# Mutating a minibinder against a nucleoside 2-deoxyribosyltransferase

A tyrosine projects from a helix of the nucleoside 2-deoxyribosyltransferase of Candidatus Paceibacterota, in the middle of a largely hydrophobic site with acidic residues along one edge. This enzyme is the target of a 63-residue helical minibinder. All structures and binding effects described here are computed rather than measured, and may be mistaken.

Target sequence: MHDGYIRMNIHLMGSLFDNQAGYAEIAAILESEGHHFVTRYYLERTPKKLEAEKPEEMELFYKKVLSWIKKADFVIFEVSNPCVEVGYDLSIVLSMSKPVLVLYNAEKGAVPYGLRGLHLEKLQVSSYTDKNLKEVLLQALDWASELANIRFDFPLDAEAAEFLDAAATKKQVSRVAFLQQLLEKEKIRGRG

Starting binder: MSEEELREFREAFLAFFKDGRSYYDFKKDTQRIIDKYNLSQREAFDAFFALADDYEPFRRRRR

Modelled complex:
């Protein structure tokens, strides 16, 4: 019986020039759990410099990146080597509504940022070591799978979407939590 | 990072994410800011994270 098991499309992002062995280990663990990677682009060493020199090629690359993120149910962003290139990729991922794990190797001594106020319902930031990577990934998979299971996507007009964002922000809760509160109120009202 | 540096990055972010400026121009604009303030690679990366609160307003405004 396999009802309730979700095989996720995963997109891994990170520096193309560093930590390829770590990316390969992440991929091996996740594939052994039955998950699929949208592309192997970040898993295999690929130069990026050609896109930087011609505007139309850079726009095509950007559209490709958007396509990969859109196909993914879960995005893993490995930031052990922070640089401006990784910053561009992160800004793109954060502009889209997907479960995101931001992952960094604690044994390299780099904490990619000290931001303590950033709280997004679909963002998890975790460190890992060579000894606990699998455990960290499995816990993140459980987290992302639960979001996918209760995830509900449909078009909203701009006015409704703007209201939802503003209302959730005012109450200092996520959009999902706000909607759940509304559904609970309607359930109580209906019980009489 | 100074508030002026973050303001310039924020303006570049708004131009790209809200007003549809091209990805090429977005990278060019942000590189100009990096060069202007002589930011290290780490400082530039941190600027993108510091604008995470602005991503919430961008998402709301886009919708």
């Amino acid at each position: 019986m396999h009802d309730g098991y979700i095989r996720m499309n995963i997109h891994l992002m990170g520096s193309l020039f560093d930590n390829q062995a770590g990316y390969a280990e992440i991929a091996a663990i996740l594939e052994s759990e039955g998950h699929h990677f949208v592309t192997r682009y970040y898993l295999e060493r690929t130069p990026k410099k050609l896109e930087a020199e011609k505007p139309e090629e850079m726009e095509l690359f950007y559209k490709k990146v958007l396509s990969w993120i859109k196909k993914a149910d879960f995005v893993i962003f490995e930031v052990s080597n922070p640089c401006v290139e990784v910053g561009y990729d992160l800004s793109i991922v954060l502009s889209m509504s997907k479960p995101v794990l931001v992952l960094y190797n604690a044994e390299k001594g780099a904490v990619p940022y000290g931001l303590r106020g950033l709280h997004l319902e679909k963002l998890q930031v975790s460190s890992y070591t060579d000894k606990n990577l699998k455990e960290v990934l499995l816990q993140a998979l459980d987290w992302a799978s639960e979001l996918a299971n209760i995830r509900f996507d449909f078009p909203l007009d701009a006015e409704a979407a703007e209201f939802l964002d503003a209302a959730a922000t005012k109450k200092q809760v996520s959009r999902v939590a706000f909607l759940q509160q509304l559904l609970e109120k309607e359930k109580i009202r209906g019980r009489g | 990072m100074s508030e002026e540096e973050l303001r310039e990055f924020r303006e570049a972010f708004l131009a790209f994410f809200k007003d549809g400026r091209s990805y090429y121009d977005f990278k060019k604009d942000t590189q100009r800011i990096i060069d202007k303030y002589n930011l290290s690679q780490r400082e530039a990366f941190d600027a993108f994270f510091a604008l995470a609160d602005d991503y919430e307003p961008f998402r709301r405004r886009r919708r």

The central tyrosine is the target's Tyr88, against which the binder places Phe26, Lys27, Thr30 and Phe48. Each design is made from the current lead, initially the starting binder, and compared with it. Mutated residues always belong to the binder, and the residues they touch to the target.

1. The first design changes phenylalanine 49 to alanine and arginine 59 to valine. Phe49 packs against Leu90 and Leu115, while Arg59 only grazes Leu120. The pair comes out behind in the prediction. Ala49 keeps Leu115 but loses Leu90, and Val59 brushes Ser95. Reduced hydrophobic packing is a plausible cause, though the two effects cannot be separated.

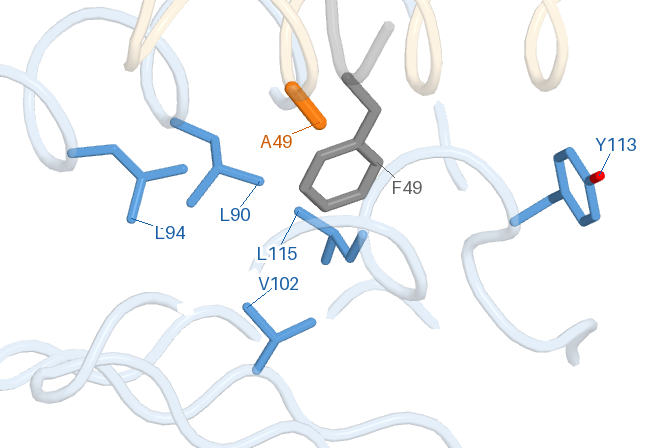
Phenylalanine 49 to alanine near Leu90 and Leu115, with the old side chain gray, the new one orange and target residues blue. Here and below, any dashes link polar atoms that lie close in one sampled model; the text counts only contacts that most of the models share.

2. Mutations of tyrosine 23 to lysine and aspartate 35 to alanine are made together. Tyr23 rests on Met58, Tyr62 and Ile92, with a backbone hydrogen bond to Glu59; Asp35 has no steady partner. In the prediction, this design falls behind. Lys23 retains those contacts, reaches Tyr88 and forms a salt bridge with Asp89, which may not repay the cost of placing a charge among hydrophobic groups.

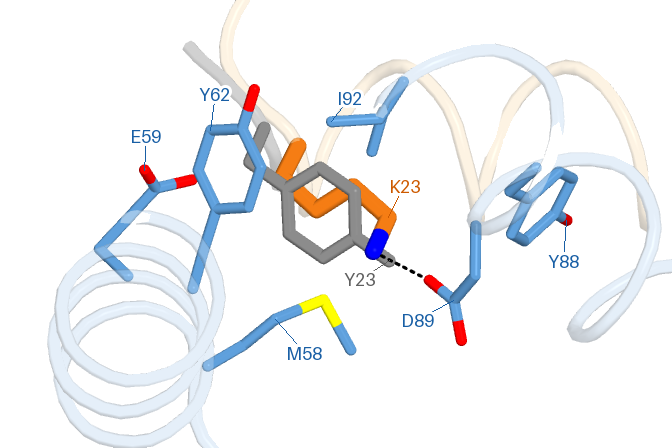
Tyrosine 23 to lysine among Met58, Tyr62, Tyr88 and Asp89.

3. Alanine 52 to leucine is paired with glutamate 56 to aspartate. Ala52 touches Leu118, and Glu56 makes no lasting contact. The prediction puts the result behind the current lead. Leu52 adds Leu94 and Asp56 skims Leu120, so the contacts offer no clear explanation.

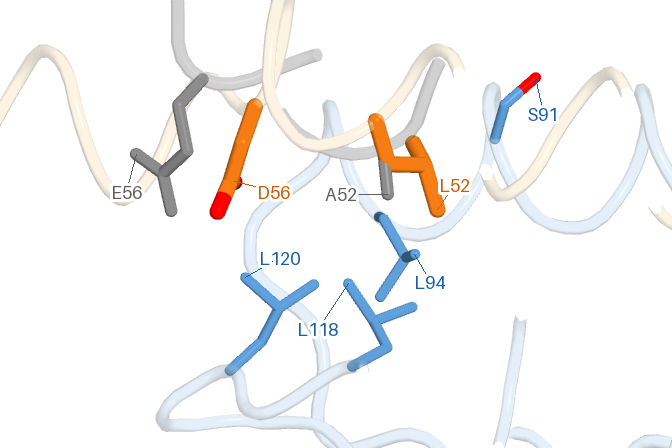
Alanine 52 to leucine and glutamate 56 to aspartate, with Leu94, Leu118 and Leu120.

4. The next design combines arginine 21 to lysine, away from any steady contact, with alanine 52 to leucine, again replacing the residue beside Leu118. It comes out behind in the prediction. Leu52 now lies on Ser91 instead, and the binder's Tyr23 loses Ile92, suggesting that the larger side chain may disturb neighbouring packing.

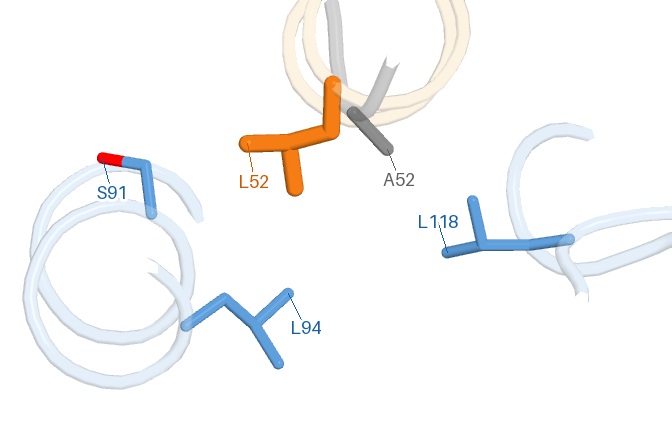
Alanine 52 to leucine beside Ser91, Leu94 and Leu118.

5. Tyrosine 24 to glutamate accompanies phenylalanine 49 to alanine. Tyr24 covers Pro55 and Met58 and hydrogen-bonds through its backbone to Glu59; Phe49 meets Leu90 and Leu115. The current lead stays ahead in the prediction. Glu24 gives up the tyrosine's contacts and brings a like charge close to Glu59, while Ala49 touches Gly114 and Leu115. Both repulsion and lost packing could contribute.

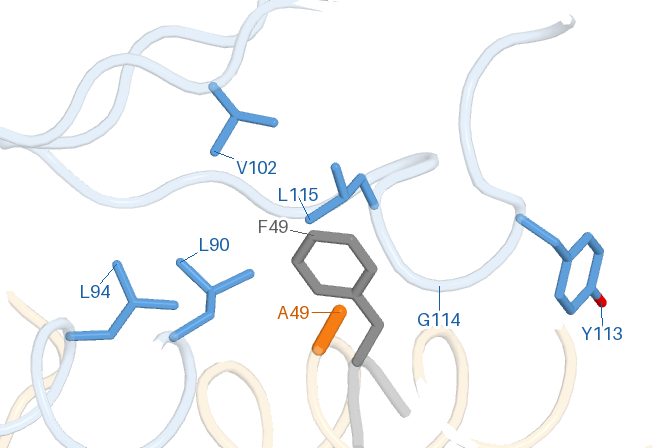
Phenylalanine 49 to alanine, with Leu90, Gly114 and Leu115.

6. Here the mutations are lysine 27 to aspartate and arginine 59 to tryptophan. Lys27 lies along Met58 and Tyr88, and Arg59 just reaches Leu120. This design comes out far behind in the prediction, with no reliable placement on the target. New contacts therefore cannot be read, although a carboxylate near the acidic edge is one possible liability.

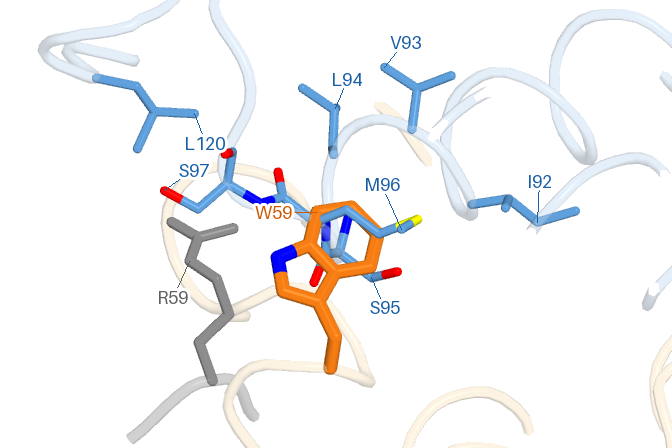
Arginine 59 to tryptophan, laid onto the earlier design's pose near Leu94, Ser95 and Leu120.

7. Phenylalanine 49 to alanine is now made alone, removing the ring that meets Leu90 and Leu115. The prediction places it behind. The binder shifts, and Ala49 touches only Gly114. A methyl group is probably too short to fill the space beside these leucines.

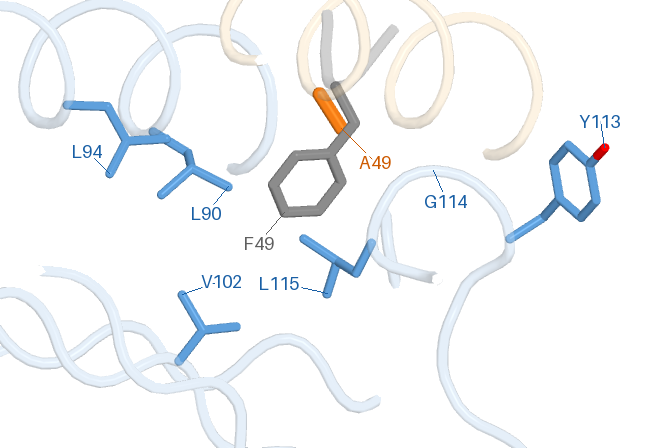
Phenylalanine 49 to alanine amid Leu90, Leu94, Gly114 and Leu115.

8. This design carries phenylalanine 48 to asparagine and arginine 62 to glutamate. Phe48 sits on Gly87 and Tyr88, whereas Arg62 has no stable contact. It comes out about level in the prediction and is not adopted. Asn48 stays on Gly87 and hydrogen-bonds to Ser91 and the Tyr88 backbone, so polar contacts may compensate for the missing ring.

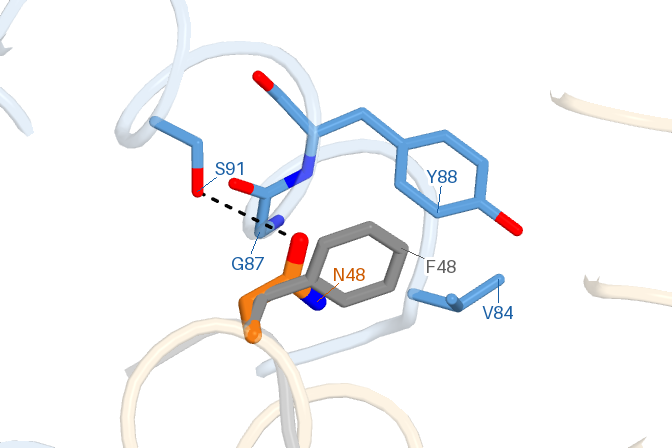
Phenylalanine 48 to asparagine next to Gly87, Tyr88 and Ser91.

9. The mutation of tyrosine 23 to phenylalanine removes the hydroxyl from a residue touching Met58, Glu59, Tyr62 and Ile92. The prediction shows little difference, and the current lead stands. Phe23 exchanges Met58 for Tyr88 and keeps the rest, implying that the hydroxyl is dispensable.

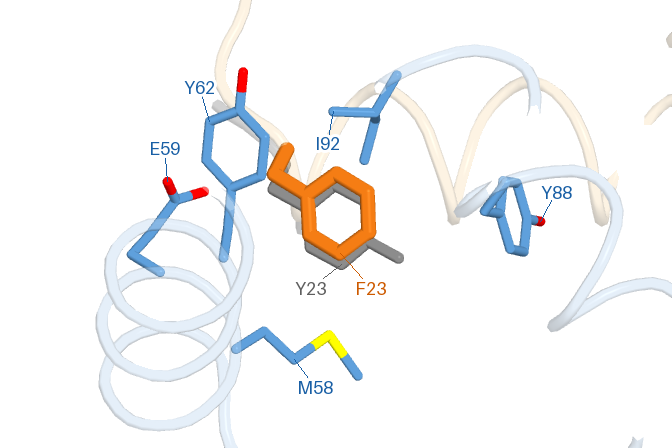
Tyrosine 23 to phenylalanine, with Met58, Tyr62, Tyr88 and Ile92.

10. Leucine 51 to serine joins alanine 52 to leucine. Leu51 has no steady target contact, and Ala52 touches Leu118. Together they come out ahead in the prediction, and both are carried into a new current lead. Ser51 remains free and Leu52 only brushes Ser91, but the binder moves: its Met1 and Asp46 reach Tyr113, and its Arg42 hydrogen-bonds to the Ser80 backbone. Since Leu52 fell behind with other partners, the gain may depend on the combination or on Ser51, which is never tested alone.

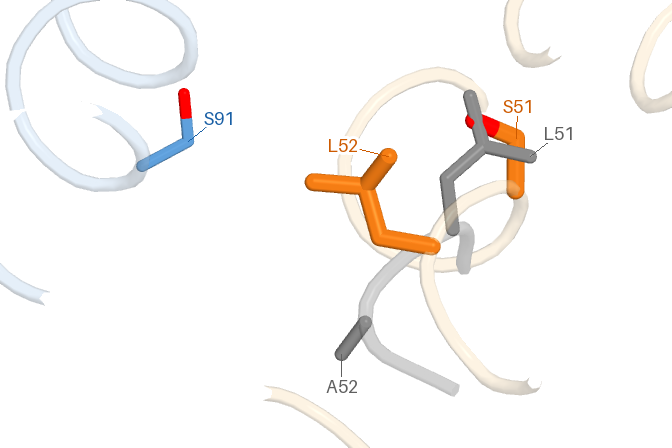
Leucine 51 to serine and alanine 52 to leucine near Ser91, with the old binder laid onto the new pose.

11. On this background, tyrosine 23 to lysine is made by itself, where the ring packs on Met58 and Tyr62 and the backbone bonds to Glu59. It finishes behind in the prediction. Lys23 keeps these contacts and adds Tyr88, but the binder's Thr30 loses both its packing and its hydrogen bond to that tyrosine. As phenylalanine was tolerated, the position appears to favor an aromatic ring.

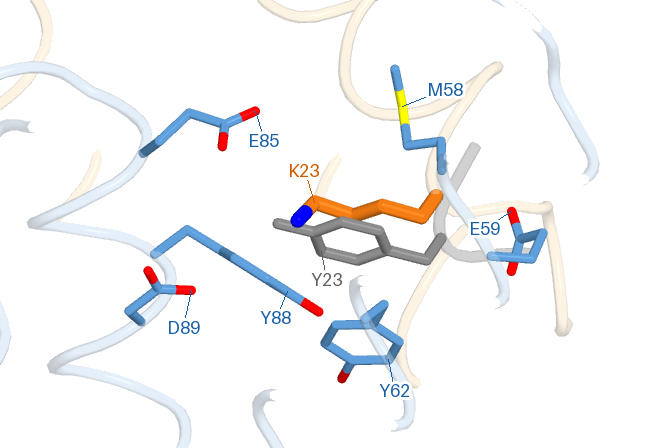
Tyrosine 23 to lysine near Met58, Glu59, Tyr62 and Tyr88.

12. The mutation phenylalanine 49 to glutamate replaces a ring that now touches Leu90, Ser91, Leu94, Gly114, Leu115 and Leu118. The two designs are roughly even in the prediction, so Phe49 stays. Glu49 packs on Gly114 and Leu115 and hydrogen-bonds to the Leu115 backbone. Its length and that bond may provide compensation that alanine could not.

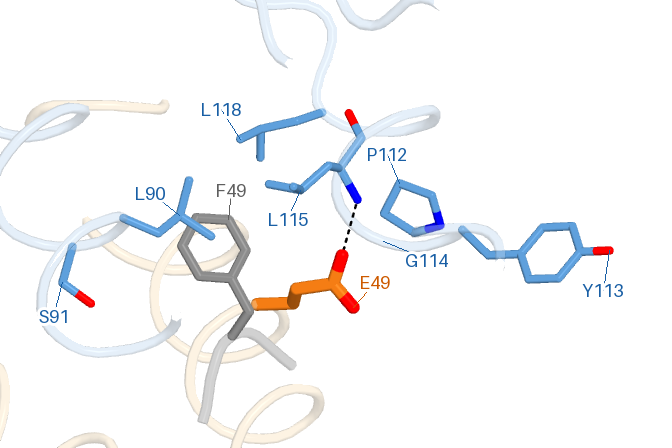
Phenylalanine 49 to glutamate, with Leu90, Gly114, Leu115 and Leu118.

13. In the binder's closing loop, phenylalanine 58 to methionine alters a residue resting on Ser91. The prediction leaves this design far behind. The methionine moves to Leu94 and Ser95, while the binder's Met1 loses Tyr113 and its Arg42 loses Ser80. The rigid ring may help hold the binder in position, although local contacts hardly explain so large a drop.

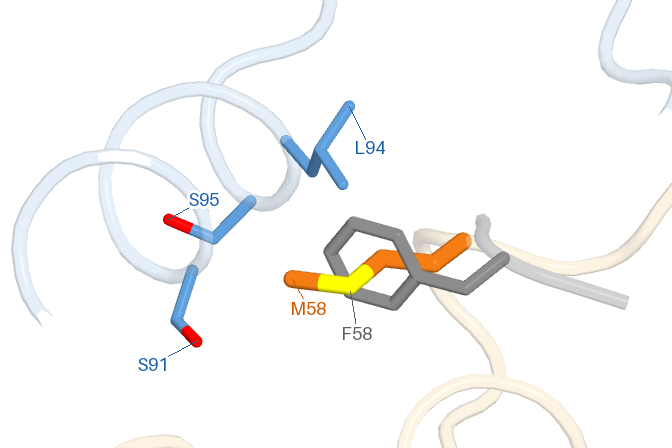
Phenylalanine 58 to methionine by Ser91, Leu94 and Ser95, with the old binder laid onto the new pose.

14. Alanine 44 to methionine is combined with phenylalanine 49 to histidine. Ala44 sits against Val84, and Phe49 in the patch around Leu90 and Leu115. The pair comes out far behind in the prediction, without a dependable binding arrangement. Crowding at Val84 or a poor fit for the polar ring could be responsible; neither is isolated.

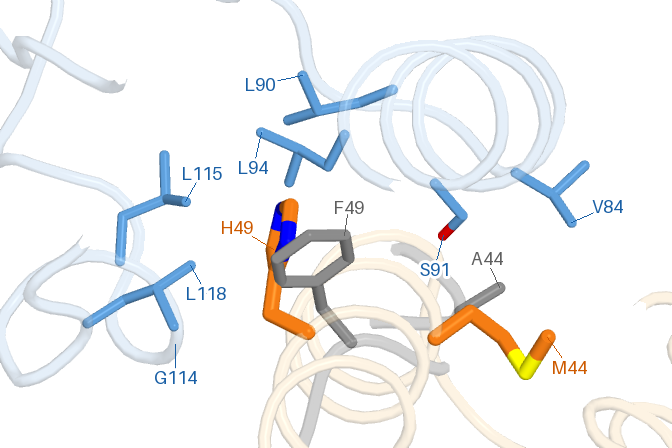
Alanine 44 to methionine and phenylalanine 49 to histidine, with Val84, Leu90 and Leu115.

15. With tyrosine 24 to lysine, the ring covering Pro55 and Met58 is replaced at a position whose backbone bonds to Glu59. The design lands far behind in the prediction. Lys24 keeps Pro55 and the backbone bond but loses Met58, and the binder shifts. Glutamate also fared poorly here, albeit in a pair, so the ring's packing probably matters more than charge.

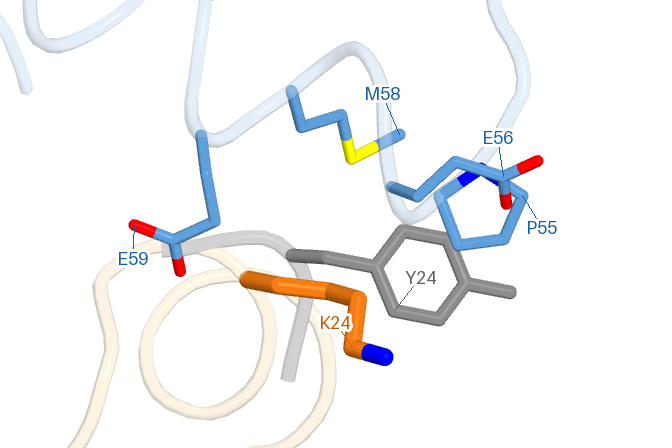
Tyrosine 24 to lysine beside Pro55, Met58 and Glu59.

16. The mutation alanine 50 to serine adds a hydroxyl to a residue with no steady target contact. It comes out ahead in the prediction and is kept. Ser50 lightly touches Tyr113 and Gly114. A small polar group may suit the edge of this loop, though such faint contact leaves the reason uncertain.

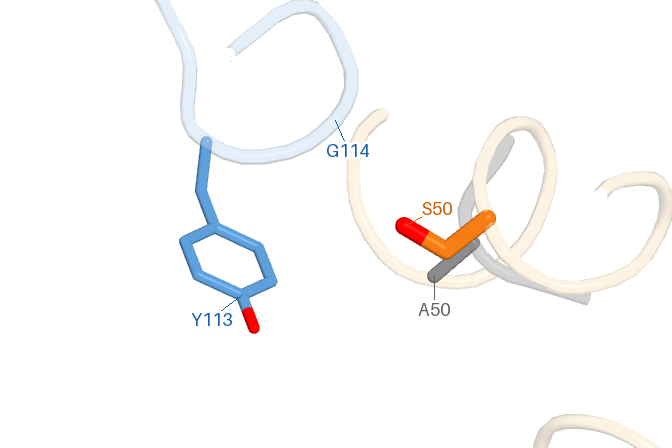
Alanine 50 to serine near Tyr113 and Gly114.

The last design is the best overall. It carries Ser50, Ser51 and Leu52, has a confidently modelled interface, and comes out far ahead of the starting binder in the prediction.

Final binder: MSEEELREFREAFLAFFKDGRSYYDFKKDTQRIIDKYNLSQREAFDAFFSSLDDYEPFRRRRR

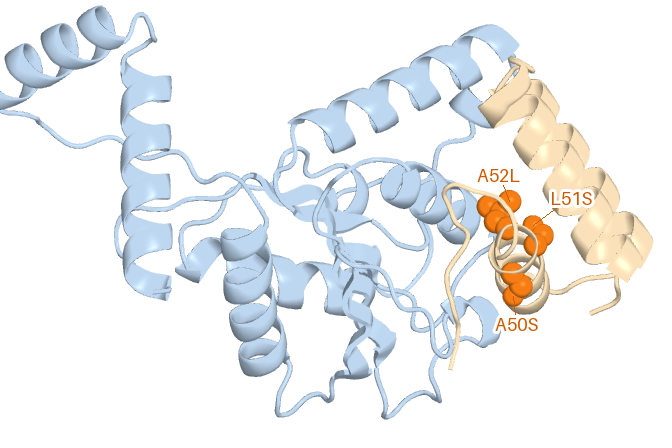
The final complex, with the target pale blue, the binder pale orange and the side chains that differ from the start as orange spheres.

For this target, the predictions favor aromatic rings at binder positions 23 and 24, covering the target's Pro55, Met58 and Tyr62, and phenylalanine at position 58, against Ser91, Leu94 and Ser95. Position 49 suits a side chain that reaches well into the patch around Leu115, either phenylalanine or a hydrogen-bonding glutamate. The binder's Phe26, Lys27, Thr30 and Phe48 surround Tyr88, with asparagine apparently tolerated at 48, while its Gln41, Arg42, Phe45 and Asp46 engage the target around Pro82 and Gly114. Serines at 50 and 51, together with leucine at 52, are favored despite little direct contact. The predictions argue against lysine at 23 or 24, alanine at 49 and methionine at 58. Acidic residues at 24 or 27, tryptophan at 59, methionine at 44 and histidine at 49 also merit caution, though each was tried only alongside another mutation.